The target was a bacterial PilZ domain-containing protein: MKKEKNSERRKAPRVLVKVNVQLWEDYKLEKKAKGYIKDICLEGMCVVTNIRFSLGTDLIFCLNLPEDLKINIYGKIIWEREDEEVFLYGVNFTELDFREKPKLYRFILVTILMNEKK

The starting nanobody, numbered sequentially along its chain, was: EVQLVESGGGQVETGGSLRLSCQASGSTSRISVMAWFRQRPGKEREFVATIIWESGAATYGSSVKGRFTISRDNAKSTVYLQMNSLKPEDTAVYYCYALSSRFQSWGQGTQVTVSS

All structures and binding effects described here were computed by a predictive model, and none was measured in a laboratory.

In round 1, introducing A35W/F103V/Q104S was predicted to impair binding severely. In the parent, the best design so far, Gln104 lay against target Pro13, while Ala35 and Phe103 only grazed the target. The variant could not be placed reliably, so crowding by the large tryptophan near target Leu109 was only a possible explanation.

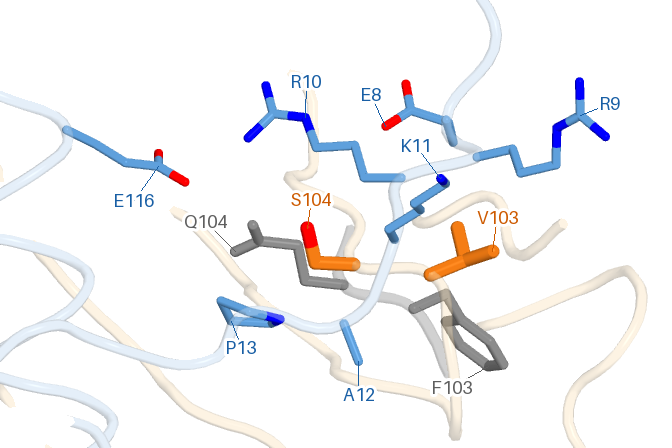
Q104S and F103V, overlaid on the parent's pose near target Arg10 to Pro13, with old side chains gray, new ones orange and target residues blue. Here and below, any dashes link polar atoms that lie close in one sampled model; the discussion ignores those that don't recur across predictions.

Incorporating S32A/V33F/S100L in round 2 sharply reduced predicted affinity. Binder Val33 had rested on target Tyr105, and both serines had skimmed target Leu42. No dependable complex emerged, perhaps because phenylalanine or leucine needed more room than this surface allowed.

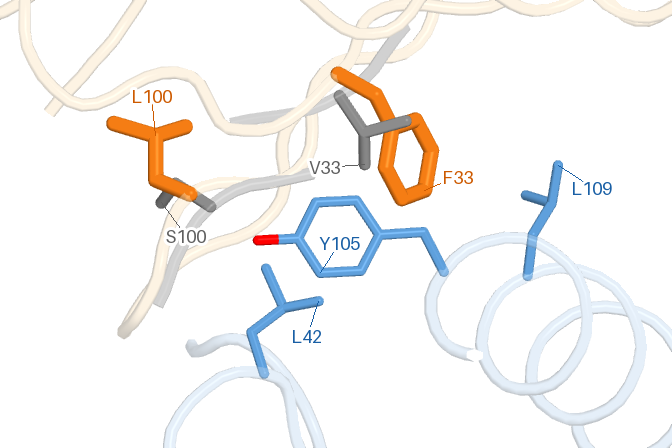
V33F and S100L beside target Leu42, Tyr105 and Leu109.

With S32G/E54M/Y97F in round 3, the complex was expected to be less stable. Methionine could not reproduce the salt bridge from binder Glu54 to target Lys101, and phenylalanine removed the hydroxyl of binder Tyr97, which had packed against target Leu109. The new binding geometry was uncertain, leaving the cause open.

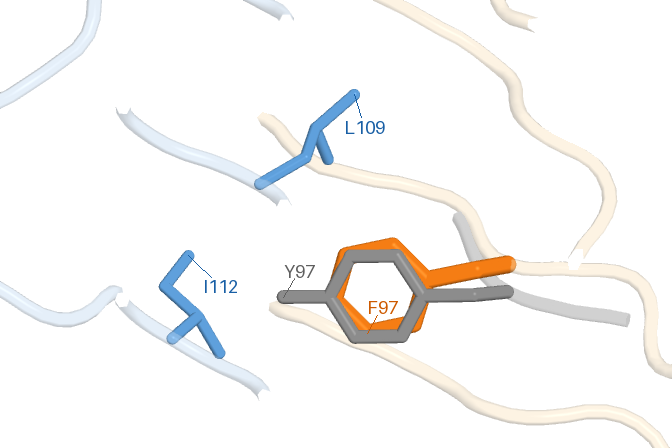
Y97F beside target Leu109 and Ile112.

In round 4, modelled binding by the S32E/Y97W/Q104W variant trailed the parent's by a wide margin. Bulky tryptophans replaced the residues contacting target Leu109 and Pro13, and a charge was added near hydrophobic target Leu42. Any of these could have interfered, but the model offered no trustworthy arrangement to inspect.

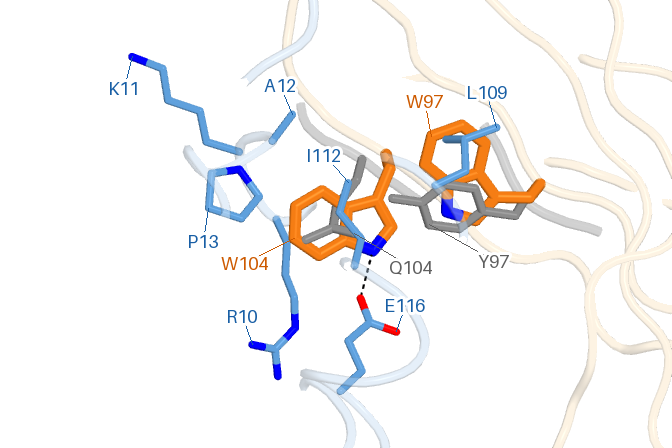
Q104W and Y97W near target Pro13, Leu109 and Ile112.

With T50W/Q104Y in place in round 5, the nanobody was predicted to bind far worse. Binder Thr50 had sat against target Leu109, and binder Gln104 against target Pro13. Aromatic rings were plausibly too large for one or both sites, although the variant's contacts could not be established.

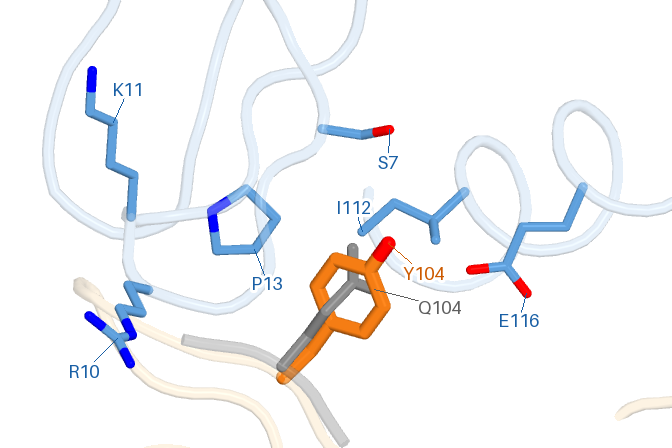
Q104Y near target Arg10, Pro13 and Glu116.

When introduced in round 6, S32Y/V33I greatly weakened computed binding. Both mutations enlarged CDR1 side chains, one bordering target Leu42 and the other resting on target Tyr105. The model settled on no clear orientation, and a tight fit beneath this loop remained a conjecture.

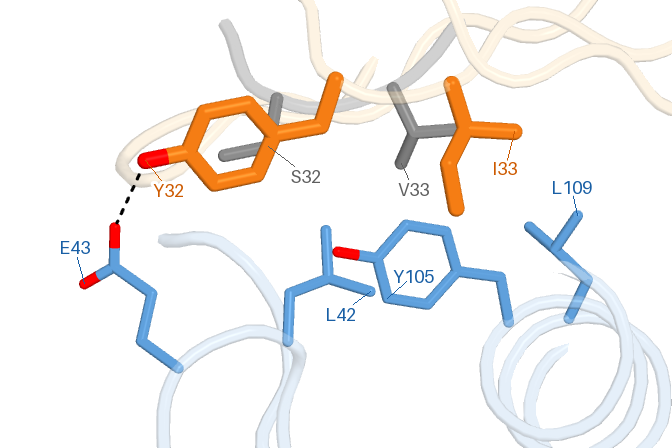
V33I and S32Y near target Leu42, Glu43 and Tyr105.

Incorporating T59I/F103G in round 7 lowered predicted affinity steeply. Binder Thr59 had contacted target Pro102, whereas binder Phe103 had only brushed target Arg10 to Ala12. Glycine may have loosened CDR3, but its effect could not be separated from that of the isoleucine, and no reliable complex was obtained.

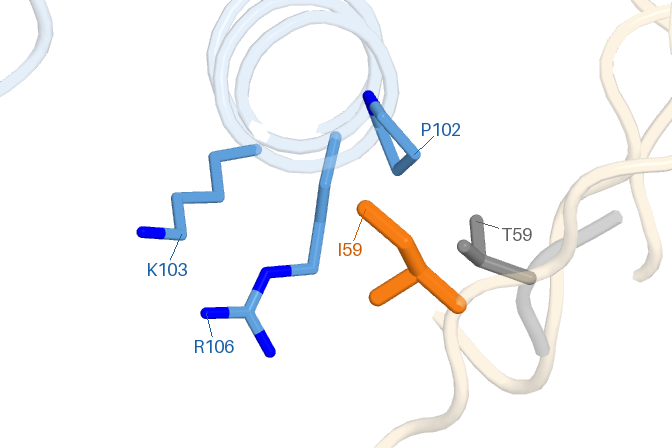
T59I beside target Pro102, Lys103 and Arg106.

Once the binder acquired S32K/L99W/S101F in round 8, the modelled complex was much less stable. Binder Leu99 had nestled among target Pro13, Leu42, Leu109 and Ile112, and binder Ser101 had hydrogen-bonded to target Glu43. The new contacts were unresolved, but tryptophan may have overfilled the hydrophobic site, and phenylalanine had no hydroxyl to offer the glutamate.

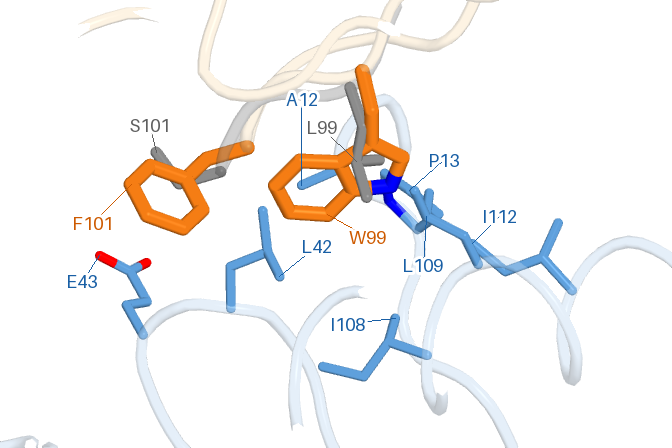
L99W and S101F among target Pro13, Leu42, Glu43 and Ile112.

In round 9, predicted binding by the I52L/S101R/F103Y variant resembled that of the parent, which was retained. Binder Leu52 kept the contacts with target Lys101, Pro102 and Tyr105, and binder Arg101 replaced the hydrogen bond to target Glu43 with a salt bridge. Both substitutions apparently preserved the local chemistry. Elsewhere in the binder, Tyr103 stayed peripheral, Gln104 gained a hydrogen bond to the target Lys11 backbone, and Leu99 lost its packing on target Pro13.

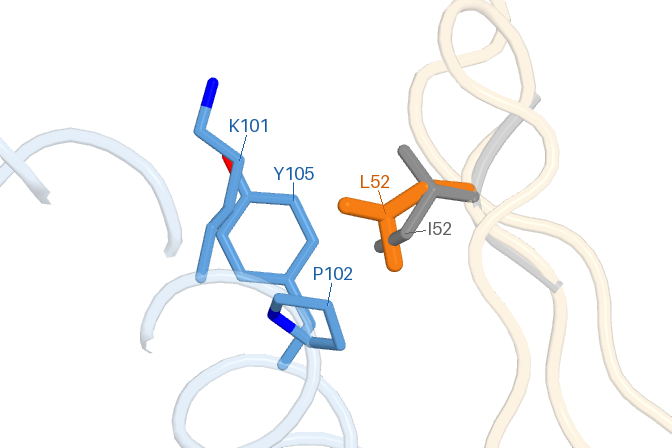
I52L beside target Lys101, Pro102 and Tyr105.

With S32N/F103T/Q104N in round 10, the nanobody was expected to bind worse. Of the replaced residues, only Gln104 had made a firm contact, with target Pro13. The shorter asparagine might not have reached it, but the variant's placement was too uncertain to tell.

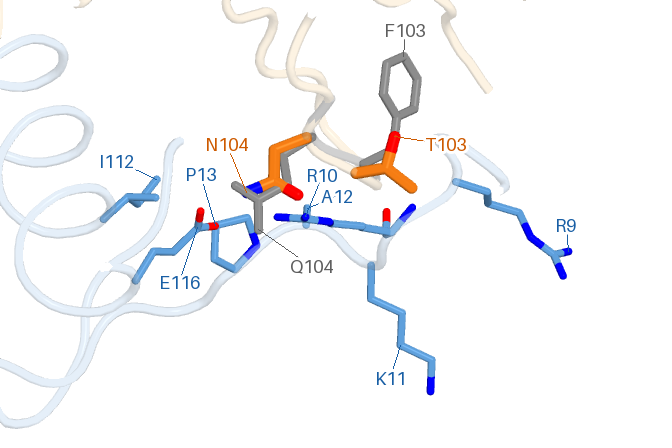
Q104N and F103T, overlaid on the parent's pose near target Arg10 to Pro13.

Introducing T50N/S55D in round 11 greatly improved predicted binding, and this variant became the parent. Like the threonine before it, binder Asn50 packed against target Leu109, but it also hydrogen-bonded to the backbone of target Pro102. Its longer amide side chain plausibly anchored CDR2 to the target helix. Binder Asp55 lightly touched target Phe98, where serine had made no steady contact. Binder Ala57 gained packing on target Pro102, while binder Leu99 and Gln104 lost theirs on target Pro13. The new hydrogen bond was an attractive explanation, although neither mutation was tested alone.

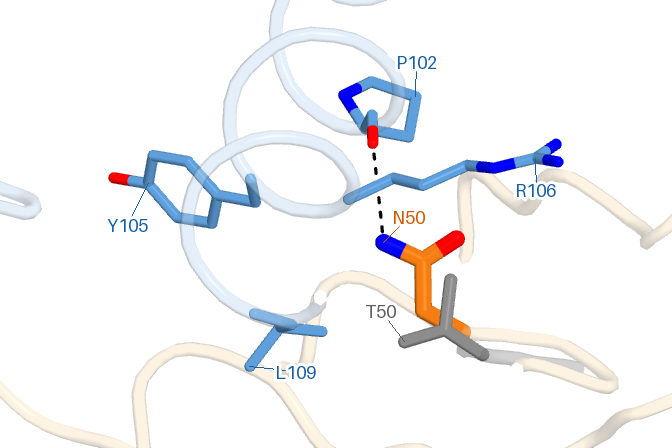
T50N among target Pro102, Tyr105, Arg106 and Leu109.

Incorporating D55N/S105P in round 12 reduced computed affinity. Binder Asn55 sat more firmly on target Phe98, and binder position 105 still made no steady contact. However, the binder lost the packing of Asn50 on target Leu109 and of Leu99 on target Ile112, along with its hydrogen bond from Ser101 to target Glu43. Proline may have distorted CDR3, or the lost negative charge may have mattered near the lysine-bearing target helix.

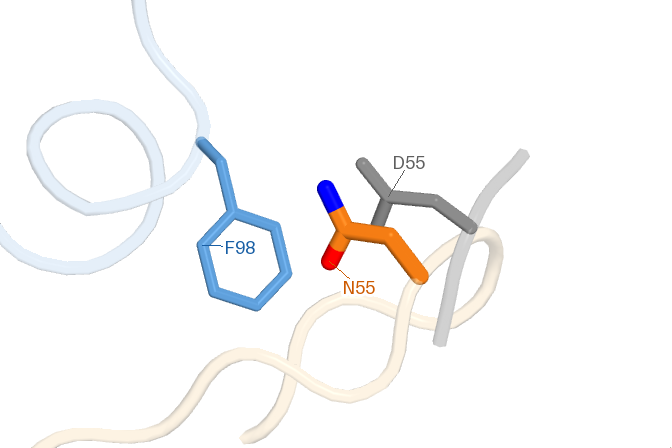
D55N beside target Phe98.

With I52W/S101Y/Q104W in round 13, the complex was predicted to be far less stable. In the parent, Gln104 made a backbone hydrogen bond with target Arg10 and also bonded to target Glu116, while Ile52 lay on the target helix and Ser101 engaged target Glu43. Large aromatics probably disrupted some of these fits, though no credible structure was available to show which.

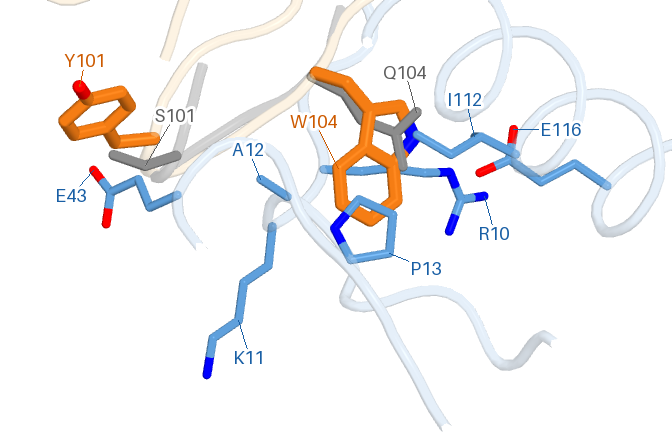
Q104W and S101Y, overlaid on the parent's pose near target Arg10, Glu43 and Glu116.

In round 14, modelled binding by the I52V/A57G/R102S variant surpassed that of the parent, and all three mutations were carried forward. Binder Val52 still covered target Lys101, Pro102 and Tyr105. Binder Gly57 only grazed target Phe98 and Pro102, where alanine had packed, and binder Ser102 remained marginal, as arginine had been. The contacts did not explain the gain, although smaller side chains may have let CDR2 settle more comfortably.

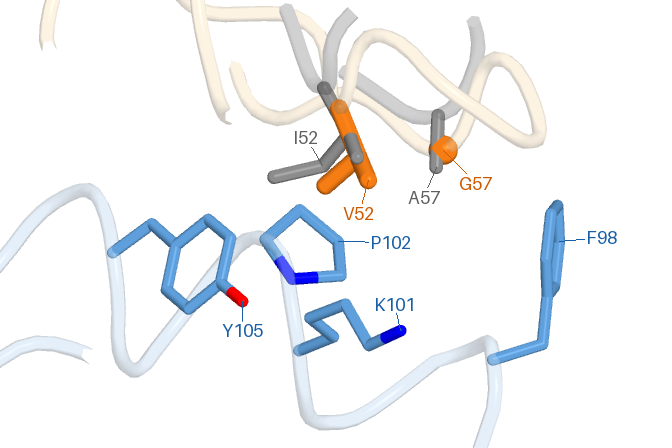
I52V and A57G near target Phe98, Lys101, Pro102 and Tyr105.

With S32N/N50T/F103L in place in round 15, the nanobody was predicted to bind worse. Threonine at binder position 50 lost the hydrogen bond to target Pro102 and only skimmed target Arg106 and Leu109, which plausibly outweighed the closer packing of binder Asn32 on target Leu42. Binder Leu103 stayed peripheral, and binder Thr59 shifted from target Lys103 to Arg106.

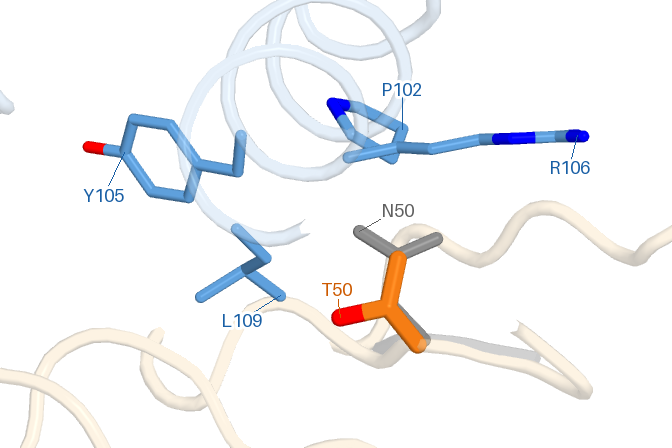
N50T among target Pro102, Arg106 and Leu109.

When introduced in round 16, N50T/D55P strongly impaired computed binding. Binder Thr50 again lacked the hydrogen bond and the firm packing of asparagine. Binder Pro55 kept the contact with target Phe98, but it removed a charge and may have strained the loop. Binder Thr59 lost its packing on target Lys103, and a new backbone hydrogen bond from binder Arg45 to target Lys117 evidently did not compensate.

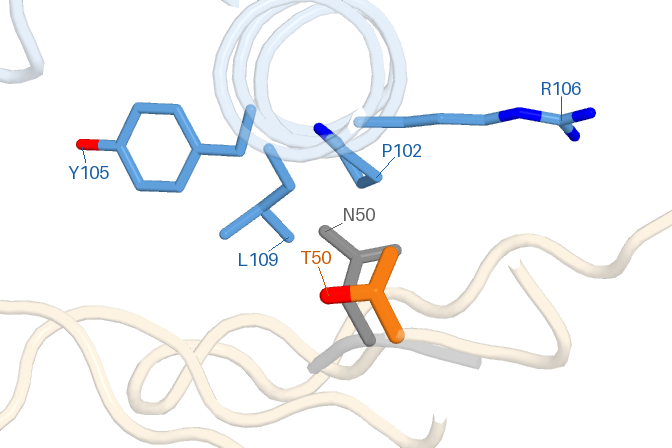
N50T beside target Pro102, Tyr105, Arg106 and Leu109.

Incorporating N50T/D55S/Q104R in round 17 lowered predicted affinity. Binder Thr50 packed against target Pro102 and Arg106 without the hydrogen bond, binder Ser55 stayed on target Phe98, and binder Thr59 again moved from target Lys103 to Arg106. Binder Arg104 gained a salt bridge to target Glu116 and packing on target Ile112, but brought its positive charge close to target Arg10. The recurring decline with N50T suggested that asparagine mattered, though other mutations always accompanied the reversion.

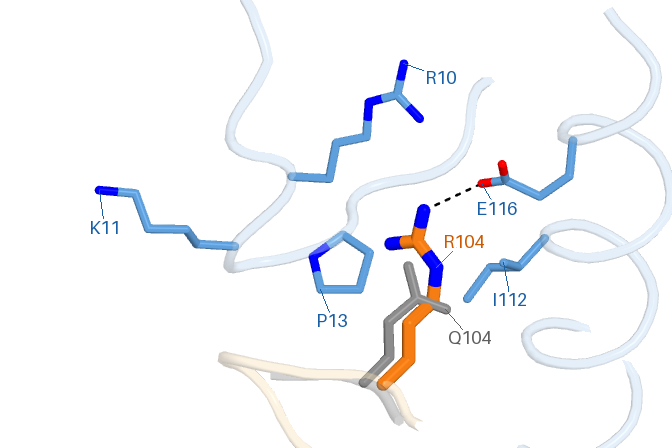
Q104R among target Arg10, Ile112 and Glu116.

After the binder acquired S32A/S102R in round 18, the complex was expected to be about as stable as before, and the parent was kept. Binder position 32 brushed target Leu42 and Tyr105 with either side chain, and binder Arg102 only grazed target Arg10 to Ala12. Such light contacts were consistent with the neutral result.

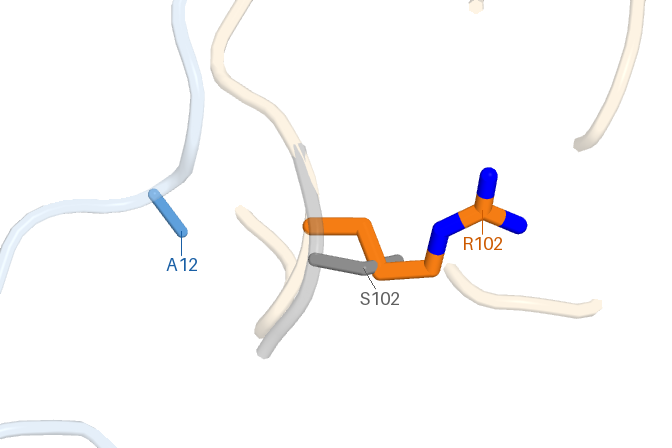
S102R beside target Ala12.

In round 19, predicted binding by the S100G/S102R variant was similar to that of the parent, which again stayed in place. Binder Gly100 added a faint contact with target Pro13 to those with Ala12 and Leu42, and binder Arg102 remained at the rim. Tolerance of the restored arginine hinted that the gain in round 14 had come mainly from CDR2.

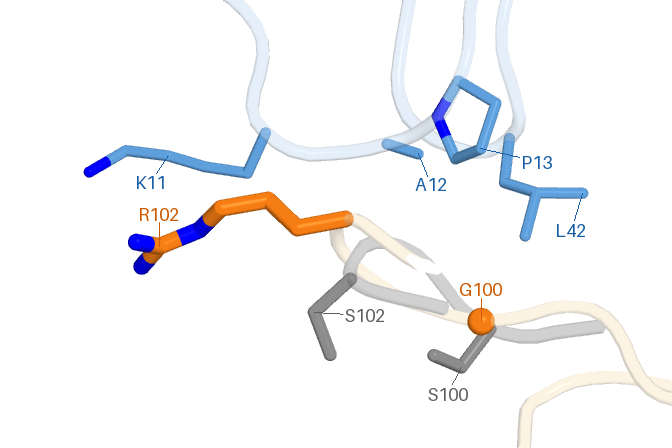
S102R and S100G near target Lys11, Ala12, Pro13 and Leu42.

The best design overall carried T50N/I52V/S55D/A57G/R102S and was predicted to bind far better than the starting nanobody: EVQLVESGGGQVETGGSLRLSCQASGSTSRISVMAWFRQRPGKEREFVANIVWEDGGATYGSSVKGRFTISRDNAKSTVYLQMNSLKPEDTAVYYCYALSSSFQSWGQGTQVTVSS

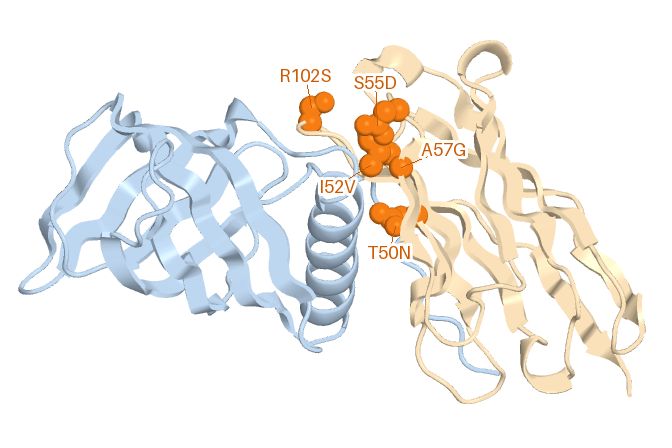
The final complex, with the target pale blue, the binder pale orange and the side chains that differ from the start shown as orange spheres.

Taken together, the predictions favored a binder that covered the helical face formed by target Tyr105, Leu109, Val110, Ile112 and Leu113 with aliphatic and aromatic side chains. Binder Val33, Phe37, Phe47, Tyr97, Leu99 and Trp106 supplied this core. Around it, the binder held matched polar contacts: Asn50 to the backbone of target Pro102, Glu54 to target Lys101, the Tyr60 backbone to target Arg106, Ser101 to target Glu43, and Gln104 to target Glu116.

In the binder's CDR2, the favored combination was an amide at position 50, a compact aliphatic residue at 52, aspartate at 55 and glycine at 57. In CDR3, position 101 accepted serine or arginine, both able to engage a carboxylate, and the rim positions 100 and 102 allowed some variation. The predictions argued against restoring binder Thr50, replacing Gln104, enlarging Val33, adding proline at 55 or 105, or placing large aromatics at 35, 50, 52, 99 or 101, although each caution rested on variants carrying several mutations.